The surface this binder covers is a helical stretch near the start of the target chain, together with neighbouring loops and a strand from the chain's far end. The target is a C1q domain-containing protein, and the binder is a helical minibinder of 77 residues. All structures and outcomes here are computed, and none is measured in a laboratory.

Target sequence: MANLPVPVWATNFAPGQFDTAASMNVIGNNGTFLTNPPLFVGTQSTVQSVPNSTWTALALDTTQTDLYGGHSNTTNSSRYTAQVTGWYTVCGTAAYVPNSTGFRTARIQVNGAAIPGAETYGPNNGTAESVIVTPTRDVYLTANDYVEVASWQNSGGALNTSVGGETRCALFVRYSHA

Starting binder: SSEEAKEEFRKILNKLQKQQQELLKQGYDSEEYKAAIRALIKELEAFSNSHDSEAIGVSPEEMKAFVDMLKKIFFGQ

Predicted structure:
Amino acid sequence: MANLPVPVWATNFAPGQFDTAASMNVIGNNGTFLTNPPLFVGTQSTVQSVPNSTWTALALDTTQTDLYGGHSNTTNSSRYTAQVTGWYTVCGTAAYVPNSTGFRTARIQVNGAAIPGAETYGPNNGTAESVIVTPTRDVYLTANDYVEVASWQNSGGALNTSVGGETRCALFVRYSHA
Amino acid sequence: SSEEAKEEFRKILNKLQKQQQELLKQGYDSEEYKAAIRALIKELEAFSNSHDSEAIGVSPEEMKAFVDMLKKIFFGQ
């Protein structure tokens, strides 16, 4: 599926070089962006083994929507890469199989690094899945910056993510404004 | 003349792009910038009613589609 075009702003349509059709397309594409801004919803459908006590970016191999093509299900599949500079709203989910040892976490990362106020610690669950949701966090991203959801867990060994039913690792990203 | 029509059209499009940029900075809920865009779309309609679209190098169908698309975006979602 072809990605929506990113807007061309700051370009003045100068006299003497005015291409009518091209200029109309710029205006149309900008209008489309204003009503269909970047939106990404990615989830995990293949188990990921998360090492003990190691911050691990969560792979997202299933895309529900990605209007501007900031994500690949196969290459660097933990990342959503901003195509347009601006403010984004970001939220992520870490989901694990049952295990009664230690605790579980989730955090939003920008370019592989933690950011303030974007990390959640949560309990284990010995009888059902553990689901840890990051804060919903406004994040300023320059084009080509990427965001991820990552998790740390200390069950004492590698722990599998949950892919059964509706408890899934996920990342949600929405452009808000410039 | 054809050159006069192109110049008038160019000026309208430049105003539209500026208002689209301001709406992007303030967010789509900004009624001030949406109202400015709506006024410019009405100016475009007036332009299209007073000039043959061939004067600016587009077919009547292309001009109508363009104006209708902008109206759908900013008047009647």

Each step mutates the baseline, the best design so far, and is compared with it. Mutations always refer to binder residues.

## Reversing a charge

Lys6, in the binder's first helix, only grazes the target's Phe18. What does Lys6Glu do at so marginal a position?

The mutant is predicted to bind worse and is set aside. Glu6 packs against Phe18, while elsewhere in the binder Val58 gains the target's Thr20 and Tyr28 loses its Thr35. These contacts offer no clear explanation.

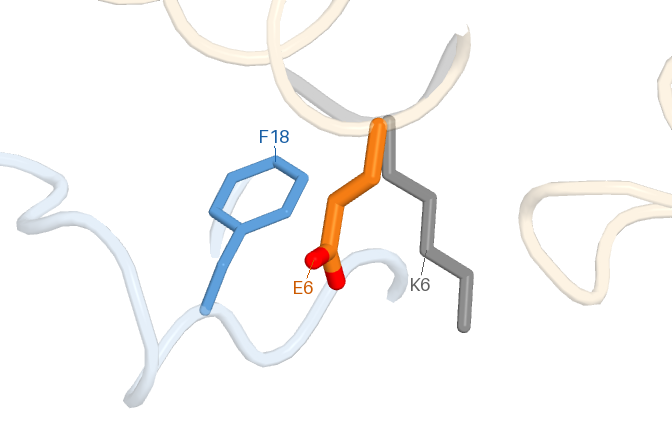
Lys6Glu beside Phe18, with the old side chain in gray, the new one in orange and the target in blue. These views use one predicted model apiece and draw its polar contacts as dashes; the text counts only contacts that most of the models share.

## Lysine at position 24

Leu24, in the first helix, touches the target's Trp9, Phe33, Leu34, Tyr175 and Ala178, and its backbone hydrogen-bonds to that of Ala178. How does Leu24Lys fare?

A weaker binder is expected, so leucine stays. Lysine keeps only the Trp9 and Ala178 contacts, including the backbone bond. A long, charged side chain probably sits poorly among these largely hydrophobic neighbours.

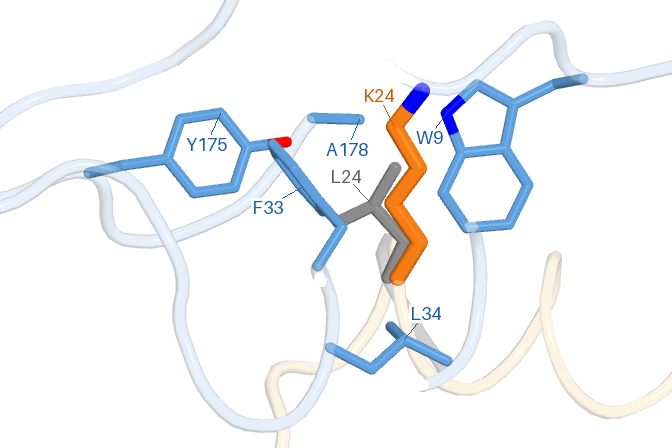
Leu24Lys with the target's Trp9, Phe33, Leu34, Tyr175 and Ala178.

## Reshaping hydrophobic side chains

The binder's Leu13 rests on the target's Phe13, Phe18, Ser23 and Ile27, its Leu23 on Leu34, and its Phe66 on Met24 and Ile27. What comes of combining Leu13Tyr, Leu23Ile and Phe66Leu?

This design is predicted to bind far worse and is dropped. It has no reliable modelled placement on the target, so there are no new contacts to read. Disrupted hydrophobic packing is plausible, but no single mutation can be blamed.

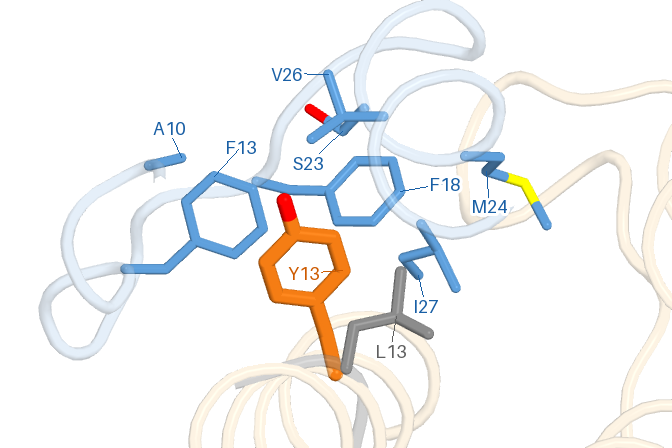
Leu13Tyr among target residues including Phe13, Phe18, Ser23 and Ile27.

## Changes across two helices

The binder's Leu16 touches the target's Ile27, as does Phe66, which also meets Met24. In the third helix, Ile73 lies on the target's Gly31. What about Leu16Ile, Phe66Ile and Ile73Tyr together?

The result is expected to be a far weaker binder, and the baseline stands. Again, its position on the target is too uncertain to interpret. Both triple mutants replace Phe66, which suggests, without proving, that its ring matters.

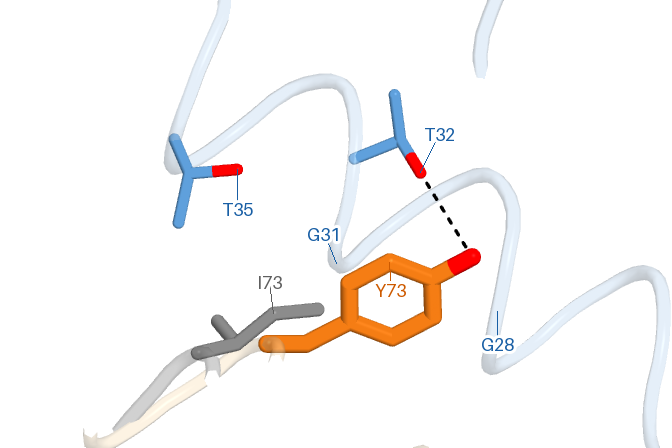
Ile73Tyr near the target's Gly28, Gly31, Thr32 and Thr35.

## From amide to hydrocarbon

The binder's Gln20 packs against the target's Trp9, Ile27, Asn30 and Leu34, hydrogen-bonding to Asn30 and the Ile27 backbone. How much difference does Gln20Leu make?

Predicted binding is about the same, and glutamine is retained. Leucine touches only Ile27, but the binder's Gln17 takes up a hydrogen bond to Asn30, and its Ile73 reaches the target's Thr35. These gains may offset the losses.

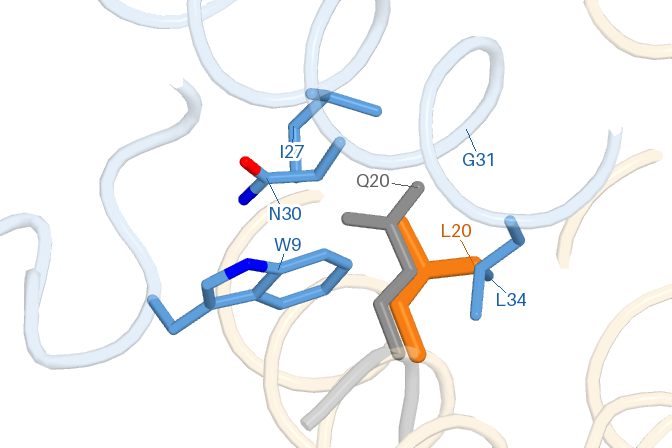
Gln20Leu with the target's Trp9, Ile27, Asn30, Gly31 and Leu34.

## Arginine in the third helix

Met69 of the binder lies against the target's Gly28. What follows from Met69Arg?

The mutant is predicted to bind better and becomes the baseline. Arg69 still covers Gly28 and adds hydrogen bonds to its backbone and to the target's Asn29 and Thr32, although the binder's Gln20 loses its bond to Asn30. Arginine likely suits this spot because its stem can pack as methionine does while its tip reaches polar partners.

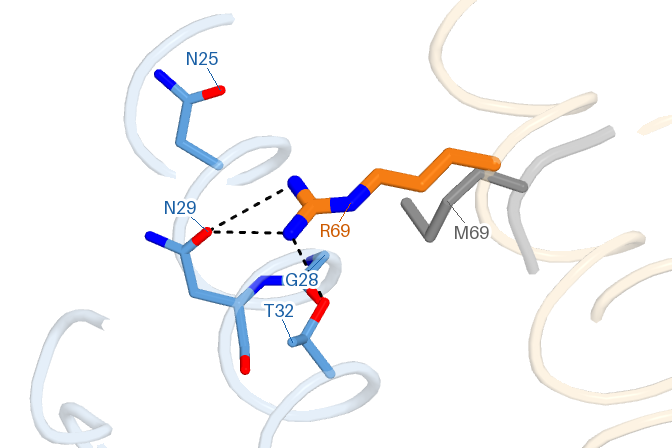
Met69Arg with the target's Asn25, Gly28, Asn29 and Thr32.

## Alanine at position 24

The binder's Leu24 still contacts the target's Trp9, Phe33, Leu34, Tyr175 and Ala178. What happens when Leu24Ala trims it to a methyl group?

This is expected to be a stronger binder, and it is carried forward. Alanine keeps just the Trp9 contact and the backbone bond to Ala178. Elsewhere, the binder's Gln17 gains hydrogen bonds to the target's Thr11 and Val8 backbone, and Gln20 recovers Asn30, while Arg10 lets go of the target's Phe13 and Pro15.

The small side chain may let the helix settle differently. Since alanine gives up the same packing as lysine, lysine's trouble was more likely its charge or length.

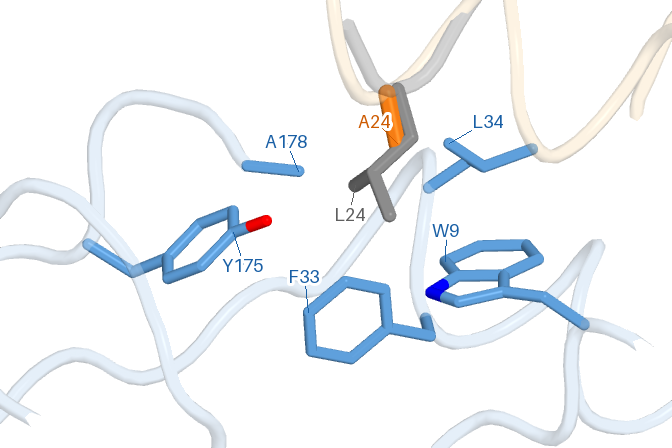
Leu24Ala with the target's Trp9, Phe33, Leu34, Tyr175 and Ala178.

## Glutamine at position 13

In this baseline, the binder's Leu13 sits on the target's Ser23 and Ile27. How does Leu13Gln compare?

It is predicted to bind far worse and is discarded. Gln13 hydrogen-bonds to Ser23 and touches the target's Phe13, but leaves Ile27. The binder's Gln17 also loses the target's Trp9, Ala10 and Thr11. The new bonding apparently cannot repay the loss of hydrophobic packing and the disturbance nearby.

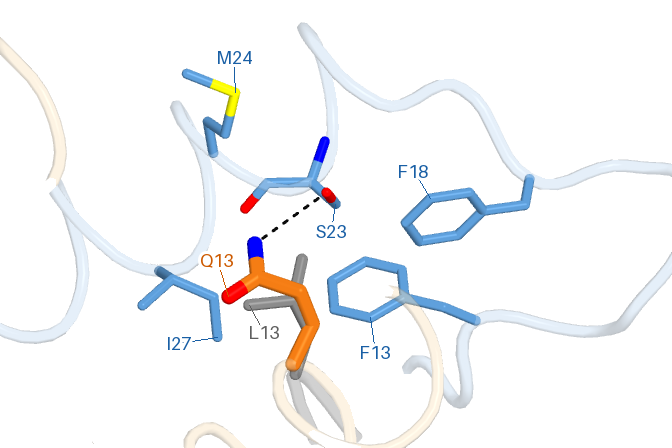
Leu13Gln with the target's Phe13, Phe18, Ser23, Met24 and Ile27.

## Lysine at position 13

Starting again from leucine against the target's Ser23 and Ile27, what should we expect of Leu13Lys?

The prediction is a weaker binder, though by less than with glutamine, and Leu13 remains. Lysine keeps both contacts, touches the target's Phe13 and hydrogen-bonds to Ser23, while the binder's Gln17 slips off Trp9 and Ala10. Its hydrocarbon stem may partly imitate leucine, but a polar tip seems unwelcome here.

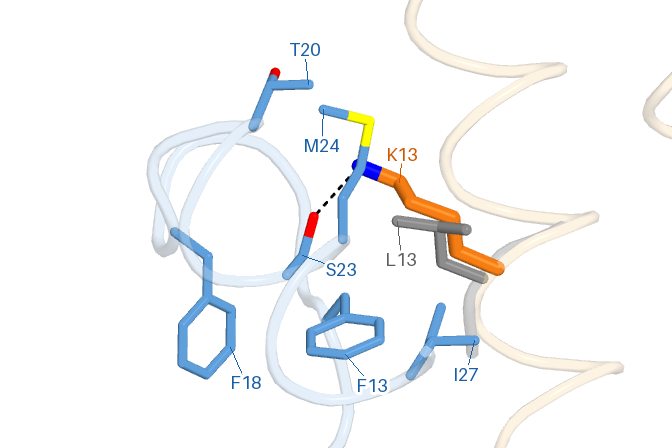
Leu13Lys among target residues including Phe13, Ser23 and Ile27.

## A charge in a loop

Asp29 lies in a binder loop and makes no lasting contact with the target. Does Asp29Asn matter?

The two designs are predicted to bind about equally, so the baseline is kept. Asn29 also stays clear of the target, which probably explains the indifference, even though the binder's Gln17 gains a bond to the target's Thr11 backbone.

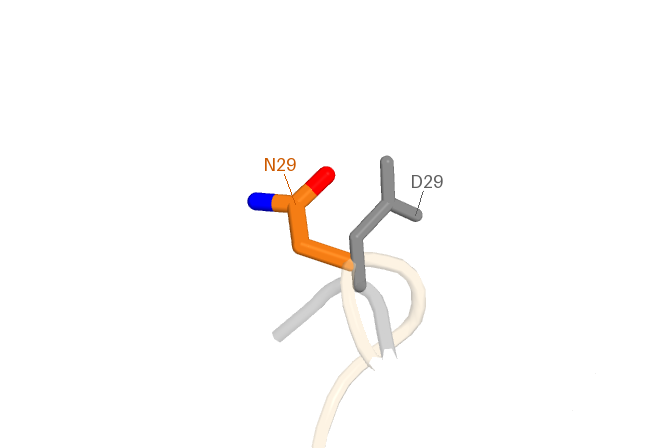
Asp29Asn, with no target residue close enough to draw.

## Tyrosine at position 73

The binder's Ile73 touches the target's Gly31. What does Ile73Tyr do on its own?

A far weaker binder is expected, and the mutation is rejected. Tyrosine covers Gly31, Thr32 and Thr35 and hydrogen-bonds to Thr32. Across the interface, however, the binder's Gln17 and Gln20 both lose the target's Trp9, and Gln17 loses its bond to Thr11. The bulky ring may lever the binder out of position, so that a local gain costs more elsewhere.

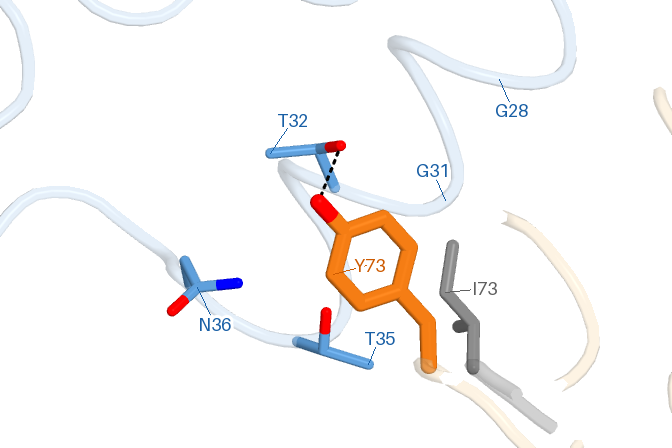
Ile73Tyr with the target's Gly28, Gly31, Thr32, Thr35 and Asn36.

## Histidine at position 17

The binder's Gln17 packs on the target's Trp9, Ala10 and Ile27 and hydrogen-bonds to Thr11 and the Val8 backbone. What is the effect of Gln17His?

The design is predicted to bind worse, leaving glutamine in place. Histidine keeps the Val8 bond and touches the target's Trp9, Thr11, Phe13 and Ile27, but no longer bonds to Thr11. The binder's Ile56 and Val58 also lose their packing on the target's Thr20. A rigid ring probably cannot reproduce the flexible amide's bonding geometry.

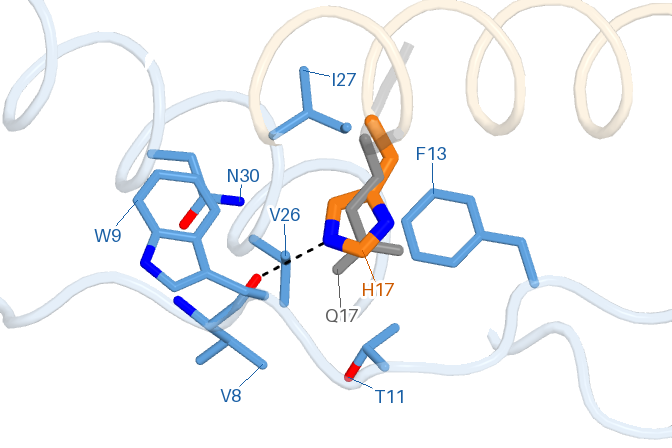
Gln17His among target residues including Val8, Trp9, Thr11, Phe13 and Ile27.

## Two helices and a loop

In the current baseline, the binder's Asn14 and Tyr28 have no consistent target partner, while Ile73 rests on the target's Gly31. Where do Asn14Gln, Tyr28Leu and Ile73Gln lead together?

The combination is predicted to bind better, and all three enter the baseline. Gln14 remains free of the target, but Leu28 packs against its Leu34, Pro37 and Tyr175. Gln73 keeps Gly31 and hydrogen-bonds to Thr32 and the Gly28 backbone.

Leucine plausibly suits that hydrophobic patch, and glutamine may reach Thr32 without tyrosine's bulk. This step cannot divide the credit among the mutations.

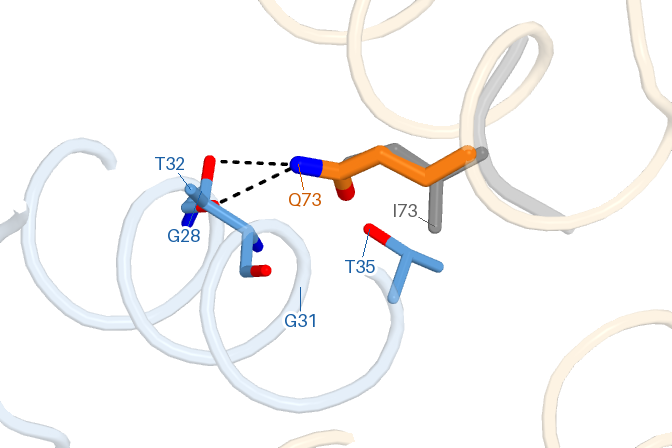
Ile73Gln with the target's Gly28, Gly31, Thr32 and Thr35.

## Two rings and an amide

The binder's Lys6 skims the target's Phe18, its Leu16 meets Ile27, and its Phe74 covers Gly31 and Leu34. How do Lys6Asn, Leu16His and Phe74Trp fare as a group?

They are expected to make a weaker binder and are not kept. Asn6 packs on Phe18 and His16 stays on Ile27, while Trp74 trades Gly31 and Leu34 for Thr35. Either that shift or a polar ring beside Ile27 could be responsible, but neither is tested alone.

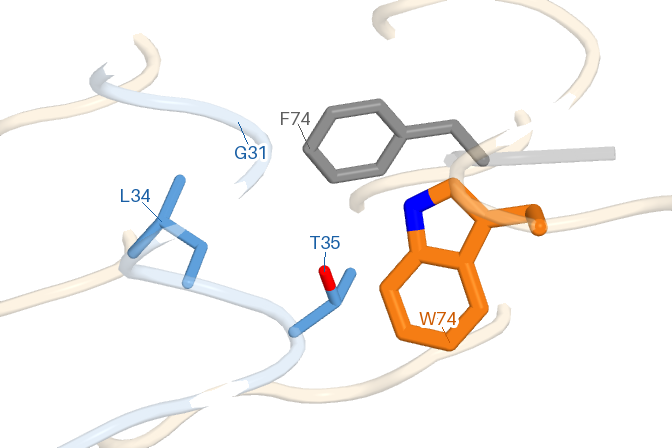
Phe74Trp with the target's Gly31, Leu34 and Thr35.

## Shortening an acid

Glu62, in the binder's third helix, only brushes the target's Met24. What changes with Glu62Asp?

Predicted binding is essentially unchanged, and the baseline holds. Aspartate keeps the charge and is just as peripheral, which likely explains the result, although the binder's Ile56 loses its backbone bond to the target's Thr20.

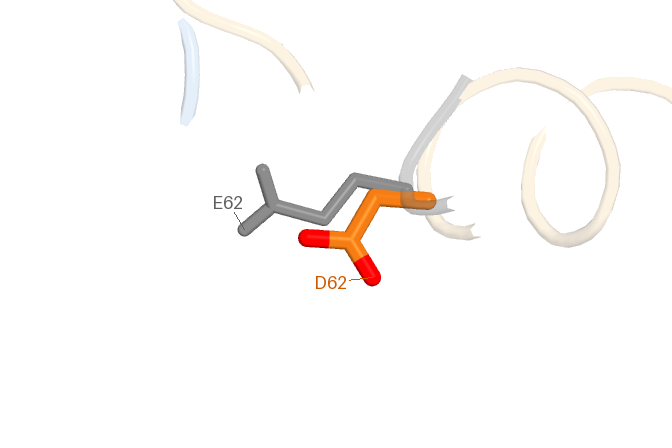
Glu62Asp, with no target residue near enough to be shown.

## What this target wants

The best design carries Asn14Gln, Leu24Ala, Tyr28Leu, Met69Arg and Ile73Gln. It is predicted to bind far better than the starting design, with a confidently modelled interface.

Final binder: SSEEAKEEFRKILQKLQKQQQELAKQGLDSEEYKAAIRALIKELEAFSNSHDSEAIGVSPEEMKAFVDRLKKQFFGQ

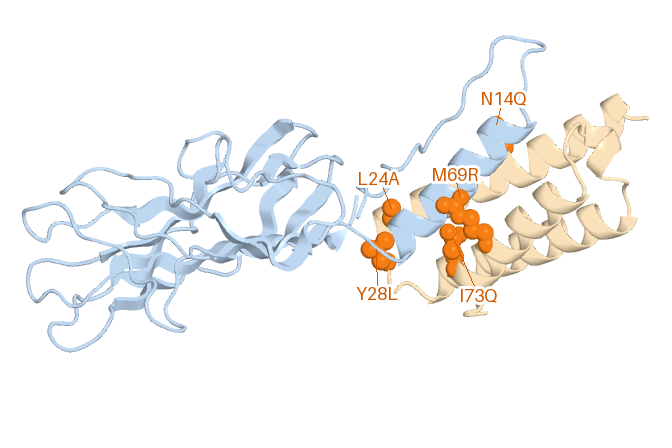
The whole final complex, with the target in pale blue, the binder in pale orange and the side chains that differ from the start as orange spheres.

The predictions favor a hydrophobic centre. The binder's Leu13, Leu16, Phe66 and Leu70 gather around the target's Ile27, Phe9 covers Phe18, Thr20 and Met24, and Leu23, Leu28 and Phe74 meet Leu34. Of these positions, only 13 is tested alone, and it prefers leucine to either polar replacement.

Around that centre, they favor flexible hydrogen-bonding side chains on the binder: Gln17 toward the target's Val8 and Thr11, Arg69 toward Gly28, Asn29 and Thr32, and probably Gln73 toward Gly28 and Thr32. Binder position 24 does best with a small alanine beside the target's Trp9, while positions 20, 29 and 62 tolerate the substitutions tried.

The binder mutations to avoid, on these predictions, are glutamate at 6, polar residues at 13, histidine at 17, lysine at 24 and tyrosine at 73. An added contact appears worthwhile only when the rest of the interface stays well seated.